User: The target is a bacterial nuclear transport factor 2 family protein, or possibly one domain of it: METMDSLTAATADLMHRFNQVFLQHDATTLSSMIAQDCVIEKINPAPDGDRCVGRDACIALWTEIATAPGTHFDLEETCAMGNRAIIRWRFWSNEGTSIRGVNLMRVRDGLIVEAMGYVKGA

The starting design is a 66-residue minibinder: MSDEKLSDEEFDERFDKLIDDFDELLKDPDKAEERFNELEDGLEELPEIYRKQHGDSSVVRVVRLN

Computed backbone of the complex, before any changes:
């Protein structure tokens, strides 16, 4: 009997692999992580954030973010709860400024289906 | 003993409520930092409920090394 349910463990592993995309600036593994019906709610523009819909669009967006020159993420905490996850992060721009944010993530069948992004303050 | 545990659907409902609460941050910029701080407390609460019902939640911390 595992000390953590196997669904939560699988989600945590998927989030770890997803986070490595941004830490390593290498988006080649996204193709194995993203559901066909994936939706991203972007942190901007106010008040609601634009939505990025579909696997190919989500891969393109996350690839652009992960490979943006001179930028850097600190992944502060990841918590998994069955098919749900919370990622807390800090983003550093190429000008050395930063913002902190959170992603509220959903997975299904080992693939990311939803990522809702929010930032602290303007 | 009655079953007071949250179902998976109820965890989804609580998670949806967190999303709704975070969506509201953008509508009141004068209070955004205070409200974000309040919602951060809620970000800890739901995982704690899950851990209590199902054993430990998986928490992966990224330690800054630079």
């Amino acid at each position: 009997m595992e000390t953590m349910d196997s669904l939560t463990a699988a989600t945590a592993d998927l989030m770890h692999r997803f986070n490595q995309v941004f830490l390593q600036h290498d988006a080649t593994t996204l193709s194995s992580m993203i559901a066909q019906d994936c939706v991203i709610e972007k942190i901007n523009p106010a008040p609601d954030g634009d939505r990025c819909v579909g696997r190919d669009a989500c891969i393109a967006l996350w690839t652009e973010i992960a490979t943006a020159p001179g930028t850097h993420f600190d992944l502060e905490e990841t918590c998994a709860m069955g098919n749900r996850a919370i990622i807390r992060w800090r983003f550093w721009s190429n000008e050395g400024t930063s913002i902190r944010g959170v992603n509220l993530m959903r997975v299904r069948d080992g693939l990311i289906v939803e990522a809702m992004g929010y930032v602290k303050g303007a | 003993m009655s079953d007071e545990k949250l179902s998976d659907e109820e965890f989804d409902e609580r998670f949806d409520k967190l999303i709704d609460d975070f969506d509201e941050l953008l509508k009141d910029p004068d209070k955004a930092e205070e409200r974000f701080n309040e919602l951060e407390d809620g970000l800890e609460e739901l995982p704690e409920i899950y851990r209590k019902q199902h054993g430990d939640s998986s928490v992966v911390r990224v330690v800054r090394l630079n």

Where does it sit?

Expert: Every structure and binding outcome here is computed, not measured. The binder lays two helices across the target's strands, covering a hydrophobic patch that includes Met81, Ile86, Val102, Leu104 and Tyr118. The target's Arg84, Arg88, Arg106 and Lys120 border this patch, with loops and helices beyond. This design is our baseline, and any mutant that outperforms the baseline replaces it.

User: Estimate whether Phe15Lys improves, impairs or maintains binding.

Expert: It likely impairs binding severely. Phe15, on the binder's first helix, rests against the target's Met81, Ile86, Leu104 and Met105, as well as Arg84 and Arg106. With lysine, no reliable complex emerges. Presumably a positive charge is a poor substitute for a ring among greasy side chains and arginines. Phe15 stays.

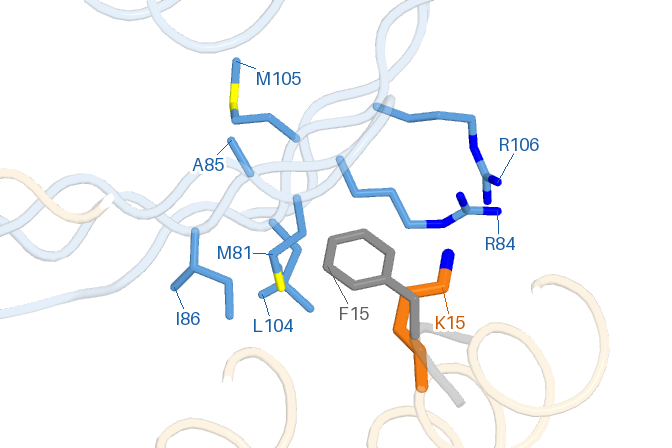
Phe15Lys near target Met81, Arg84, Ile86, Leu104 and Arg106, with the old side chain gray, the new one orange and target residues blue. Throughout, dashed lines are the polar contacts of just the one model drawn; the discussion ignores those that don't recur across predictions.

User: Before I order a mutant with Asp16Glu, Asp23Phe and Val60Glu, does it hurt binding?

Expert: Yes, predicted binding suffers badly. On the first helix, Asp16 forms a salt bridge with target Arg106, and Asp23 hydrogen-bonds to target Tyr118. Val60, on the binder's strand, only grazes target Thr78. The mutant has no dependable placement. Phenylalanine cannot make Asp23's hydrogen bond, but any of the changes could be responsible. None is kept.

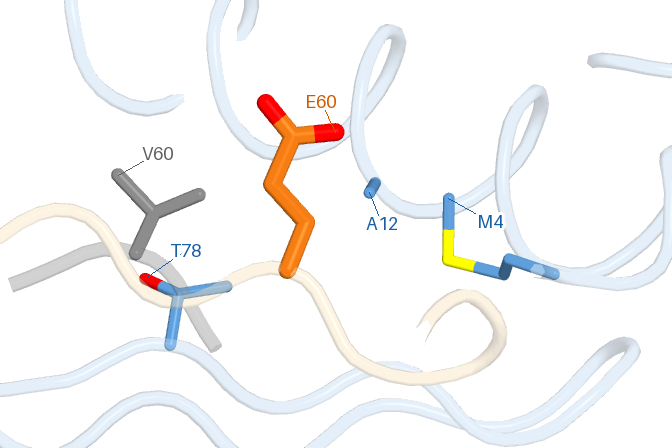
Val60Glu near target Met4, Ala12 and Thr78, with the mutant overlaid on the baseline's pose.

User: Is Pro47Leu an upgrade over the baseline?

Expert: No, it is predicted to be a large downgrade. In the binder's second helix, leucine touches the same target residues as proline: Cys79, Met81 and Ile86. Farther away, the salt bridges from binder Asp8 to target Arg84 and binder Asp12 to target Arg106 disappear, although binder Asp16 gains one with Arg84. The bulkier residue may shift how the helices sit. Proline stays.

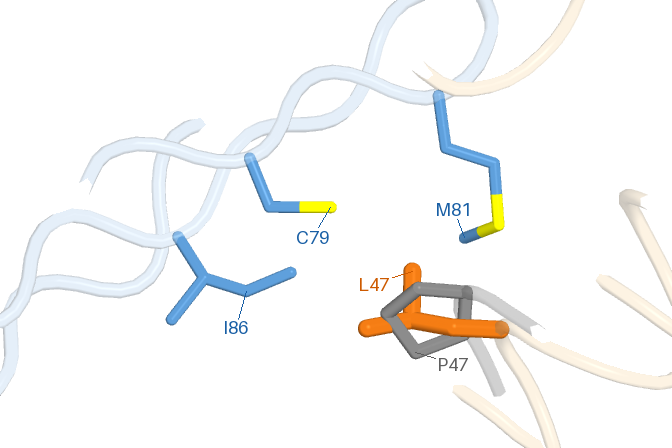
Pro47Leu beside target Cys79, Met81 and Ile86.

User: If we swap in Leu26His, does the binder hold on any differently?

Expert: Yes, it is predicted to hold on better. Leu26, late in the first helix, leans on Pro47 in a target loop. Histidine keeps that contact and also reaches target Asp48, so a polar ring may suit this acidic edge better. Elsewhere, binder Phe22 gains contact with target Leu104, while binder Glu40 loses its salt bridge to target Lys120. His26 joins the baseline.

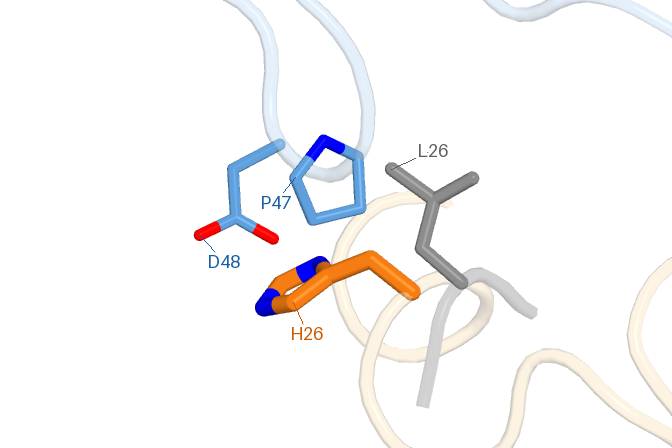
Leu26His beside target Pro47 and Asp48.

User: Is Ser57Gly expected to increase affinity?

Expert: Yes, an increase is expected. Ser57, in the loop after the binder's second helix, has no consistent contact with the target. Glycine just brushes target Asp5 and Thr8, and binder Arg61 now lies against target Cys79. Glycine allows backbone angles that other residues resist, which may help the binder's tail settle, though such light contacts leave the reason uncertain. Gly57 is carried forward.

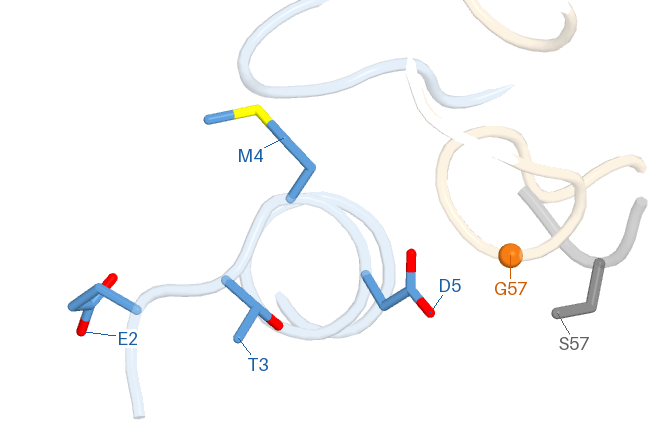
Ser57Gly near target Glu2, Thr3, Met4 and Asp5.

User: What is your estimate for Glu44Tyr?

Expert: It likely impairs binding. Glu44, on the second helix, sits near the like charge of target Glu77. Tyrosine removes that pairing and both hydrogen-bonds to and lies against target Arg88, which looks favorable. However, binder Phe22 loses contact with target Val102 and Leu104, and binder Asp8 loses a backbone hydrogen bond to target Arg84. Those losses may outweigh the gain. The baseline is unchanged.

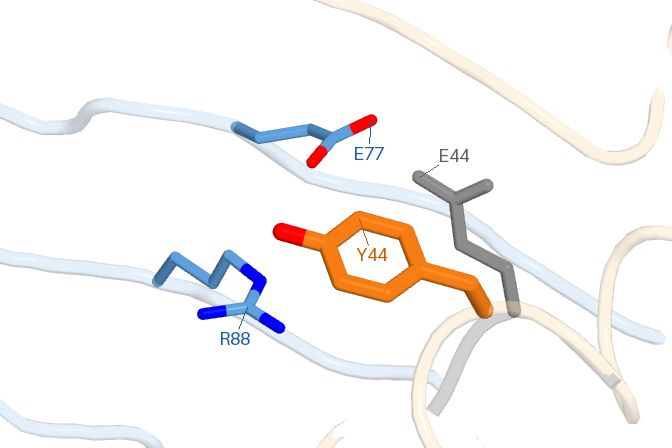
Glu44Tyr beside target Glu77 and Arg88.

User: Would ordering Glu44Tyr together with His54Met and Leu65Gln cost me binding?

Expert: No, the combination is predicted to help. Tyr44 again engages target Arg88. Met54, on the second helix, touches target Met4 as histidine did. The biggest difference is in the binder's tail, where Leu65 had no lasting contact. Gln65 nestles against target His16, Asn19 and Leu23, hydrogen-bonds to Asn19 and the His16 backbone, and pairs backbone to backbone with target Leu75. Binder His26 also gains hydrogen bonds to target Glu41 and the Ile43 backbone.

Since Tyr44 alone fares worse, the benefit seems to need at least one of its companions. Gln65 is a plausible contributor, but it is not tested alone. All three changes enter the baseline.

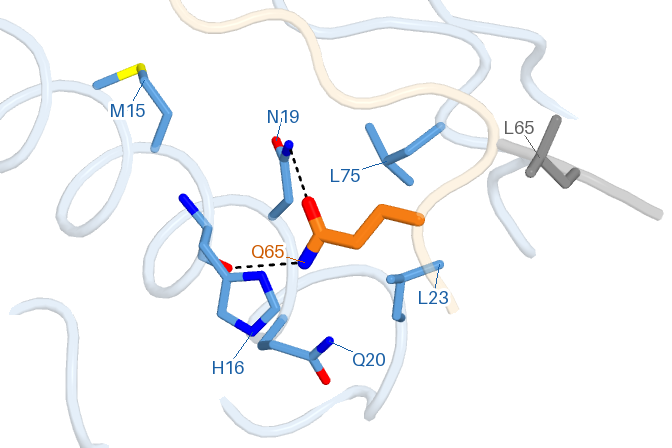
Leu65Gln near target His16, Asn19, Leu23 and Leu75, with the old binder overlaid on the new pose.

User: Is going back with His26Leu an upgrade on this baseline?

Expert: No, the prediction is a steep downgrade. Besides its hydrogen bonds to target Glu41 and Ile43, His26 now fits against target Asp48, Gly49 and Tyr118. Leucine's side chain cannot hydrogen-bond, and it touches only target Pro47. Histidine thus comes out ahead of leucine in both backgrounds, and it stays.

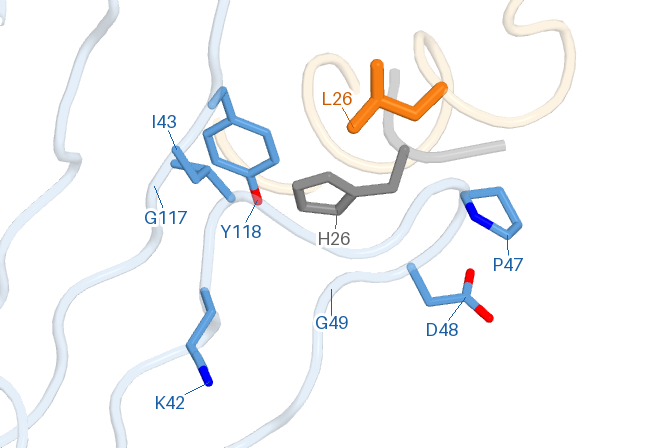
His26Leu near target Ile43, Pro47, Asp48, Gly49 and Tyr118.

User: With His26Gln, Ser58Ala and Gln65Pro swapped in, does the grip change?

Expert: Yes, the modelled grip is much weaker. Gln26 retains only the contact with target Tyr118. Ala58, in the binder's loop, preserves serine's backbone hydrogen bonds to target Asp5 and Thr8. Pro65, lacking both a side-chain amide and a backbone NH, loses Gln65's hold on the target. Positions 26 and 65 are the likelier causes, but their effects cannot be separated. The baseline stands.

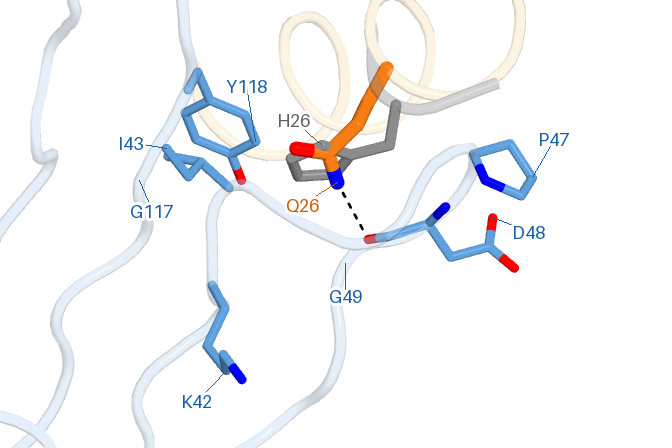
His26Gln near target Ile43, Pro47, Asp48, Gly49 and Tyr118.

User: Should Ala32Lys, Glu33Arg and Leu46Val together increase affinity?

Expert: No, a large decrease is expected. All lie on the second helix. Ala32 skims target Val119 and Lys120, Glu33 rests on that lysine, and Leu46 covers target Met81. The mutant yields no trustworthy complex. Added positive charge near Lys120 could repel it, and the shorter valine could cover Met81 less well, but neither explanation is isolated. These changes are dropped.

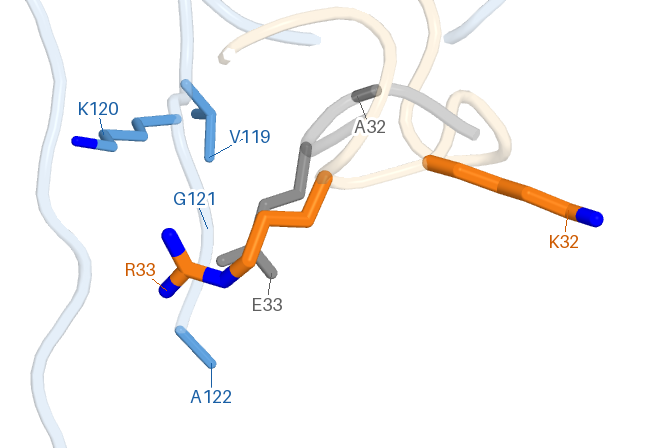
Glu33Arg and Ala32Lys near target Val119 and Lys120, with the mutant overlaid on the baseline's pose.

User: Estimate whether Phe22Tyr improves, impairs or maintains binding.

Expert: It likely impairs binding greatly. Phe22, on the first helix, sits against target Val102 and Tyr118. Adding just a hydroxyl leaves the binder without a convincing placement. That group may be crowded, or buried without a hydrogen-bond partner. Phenylalanine stays.

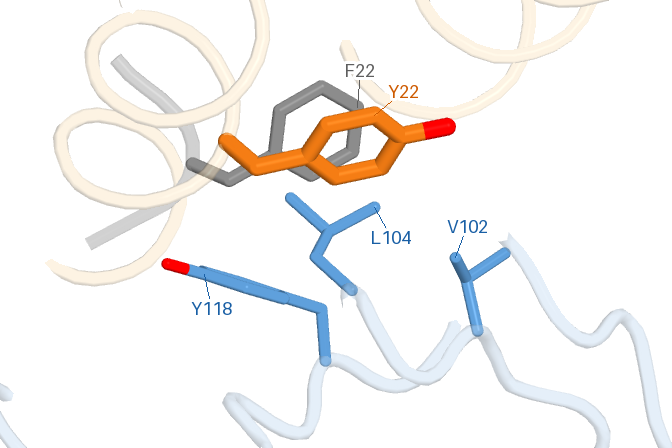
Phe22Tyr beside target Val102, Leu104 and Tyr118.

User: Before I order Phe36Ile with Val59Glu and Gln65Arg, does that hurt binding?

Expert: Yes, binding is predicted to suffer heavily. Phe36, on the second helix, contacts target Val102 and Lys120. Val59, in the loop, lightly touches target Thr8 and the stretch from Cys79 to Met81, while Gln65 hydrogen-bonds to the target's helix. No credible complex remains to inspect. Losing the ring, adding charge by a greasy surface, or replacing the amide could each contribute. The baseline stands.

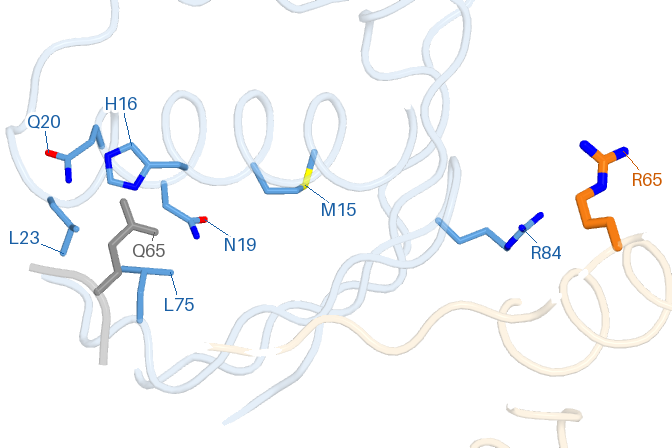
Gln65Arg near target His16, Asn19, Leu23 and Leu75, with the mutant overlaid on the baseline's pose.

User: Is Glu40Arg an upgrade?

Expert: No, it is a major predicted downgrade. In this baseline, Glu40 on the second helix forms salt bridges with target Arg88 and Lys120. Arginine makes no stable contact, probably because it faces positive charges. Binder His26 also loses its hydrogen bonds to target Glu41 and Ile43, suggesting the disturbance spreads. Glu40 stays.

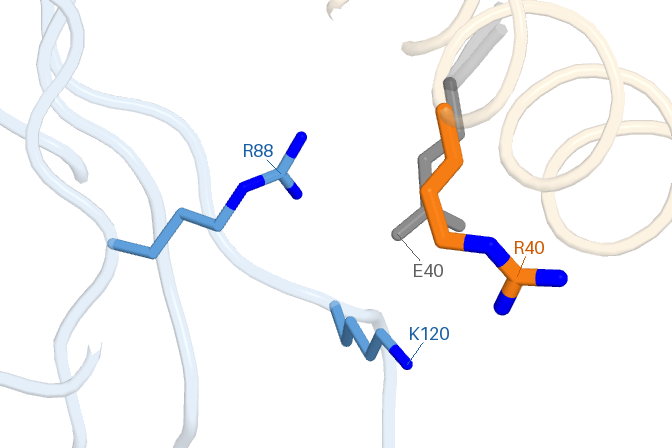
Glu40Arg beside target Arg88 and Lys120.

User: If we swap in Leu25Arg, does the binder hold on differently?

Expert: Yes, it is predicted to lose much of its hold. Leu25, on the first helix, only grazes target Tyr118 and Val119, yet the arginine mutant has no reliable pose. Those slight contacts do not explain so large an effect. The leucine might support the binder's own fold, and it stays.

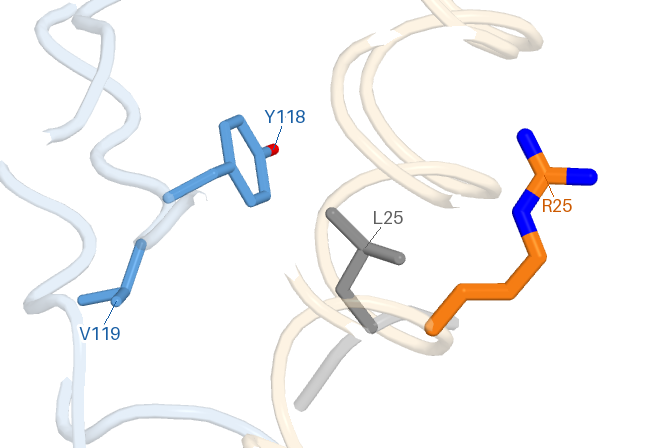
Leu25Arg near target Tyr118 and Val119, with the mutant overlaid on the baseline's pose.

User: Is a mutant with His26Gln, Phe36Trp and Leu43Ser expected to increase affinity?

Expert: No, a sharp decrease is expected. The changes replace His26 at the target's loop, enlarge the ring against target Val102 and Lys120, and remove the second-helix leucine covering target Ile86. The resulting complex is too uncertain to read. Both mutants containing Gln26 fare poorly, but each carries other changes, so the blame is unresolved. Nothing is carried forward.

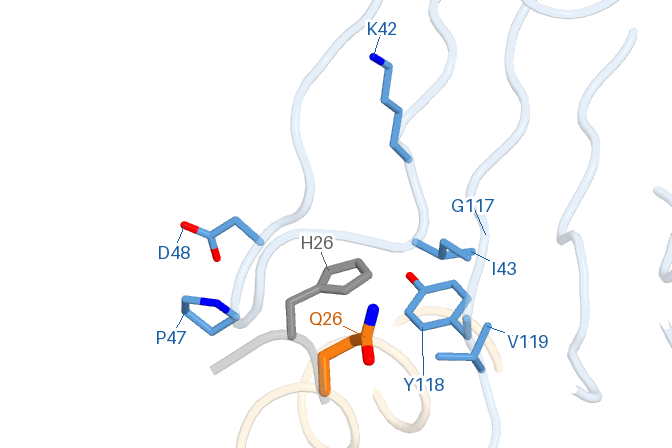
His26Gln near target Ile43, Pro47, Asp48 and Tyr118.

User: What is your estimate for Val62Pro?

Expert: It likely impairs binding. Val62, on the binder's strand, makes a backbone hydrogen bond with target Thr78, and proline loses this contact. Binder Ser58 also loses its hydrogen bonds to target Asp5 and Thr8. With no backbone NH and a constrained ring, proline probably disrupts the strand pairing. Val62 stays.

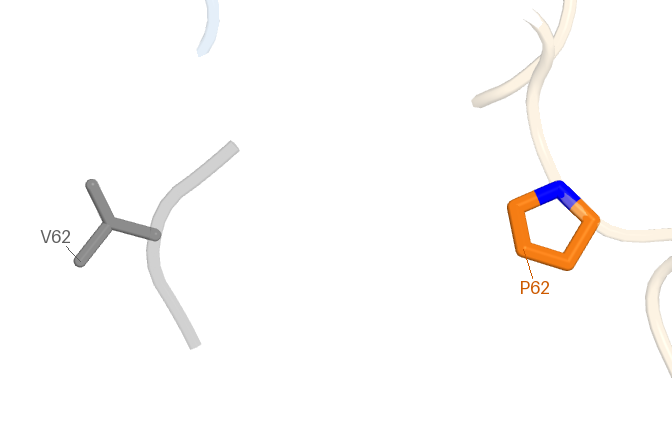
Val62Pro, with the old binder overlaid on the new pose.

User: Which design comes out best overall?

Expert: The one carrying Leu26His, Glu44Tyr, His54Met, Ser57Gly and Leu65Gln. It has a confidently modelled interface and is predicted to bind far better than the start. Its sequence is: MSDEKLSDEEFDERFDKLIDDFDELHKDPDKAEERFNELEDGLYELPEIYRKQMGDGSVVRVVRQN

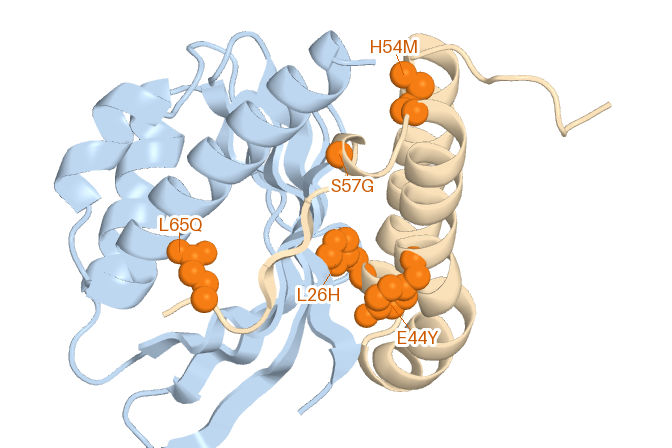
The whole final complex, with the target pale blue, the binder pale orange and side chains that differ from the start as orange spheres.

User: What does this target want from a binder?

Expert: The predictions favor hydrophobic cover for the target's strands, particularly from binder Phe15 and Phe22, with Ile19, Phe36, Leu43, Leu46 and Pro47 alongside. Around that core they favor acidic side chains: binder Asp8, Asp12 and Asp16 facing target Arg84 and Arg106, and binder Glu40 facing target Arg88 and Lys120.

At one edge, histidine at binder position 26 supplies both a ring and hydrogen bonds near target Glu41 and Ile43. At the other, the predictions favor glycine at binder position 57 and a tail whose backbone pairs with the target's strand from Leu75 to Ala80. Binder Gln65 reaches target His16 and Asn19, though its benefit, like that of Tyr44 and Met54, is supported only in combination.

They disfavor positive charge at binder positions 15, 25 and 40, a hydroxyl on the ring at 22, leucine at 26 or 47, and proline in the pairing strand.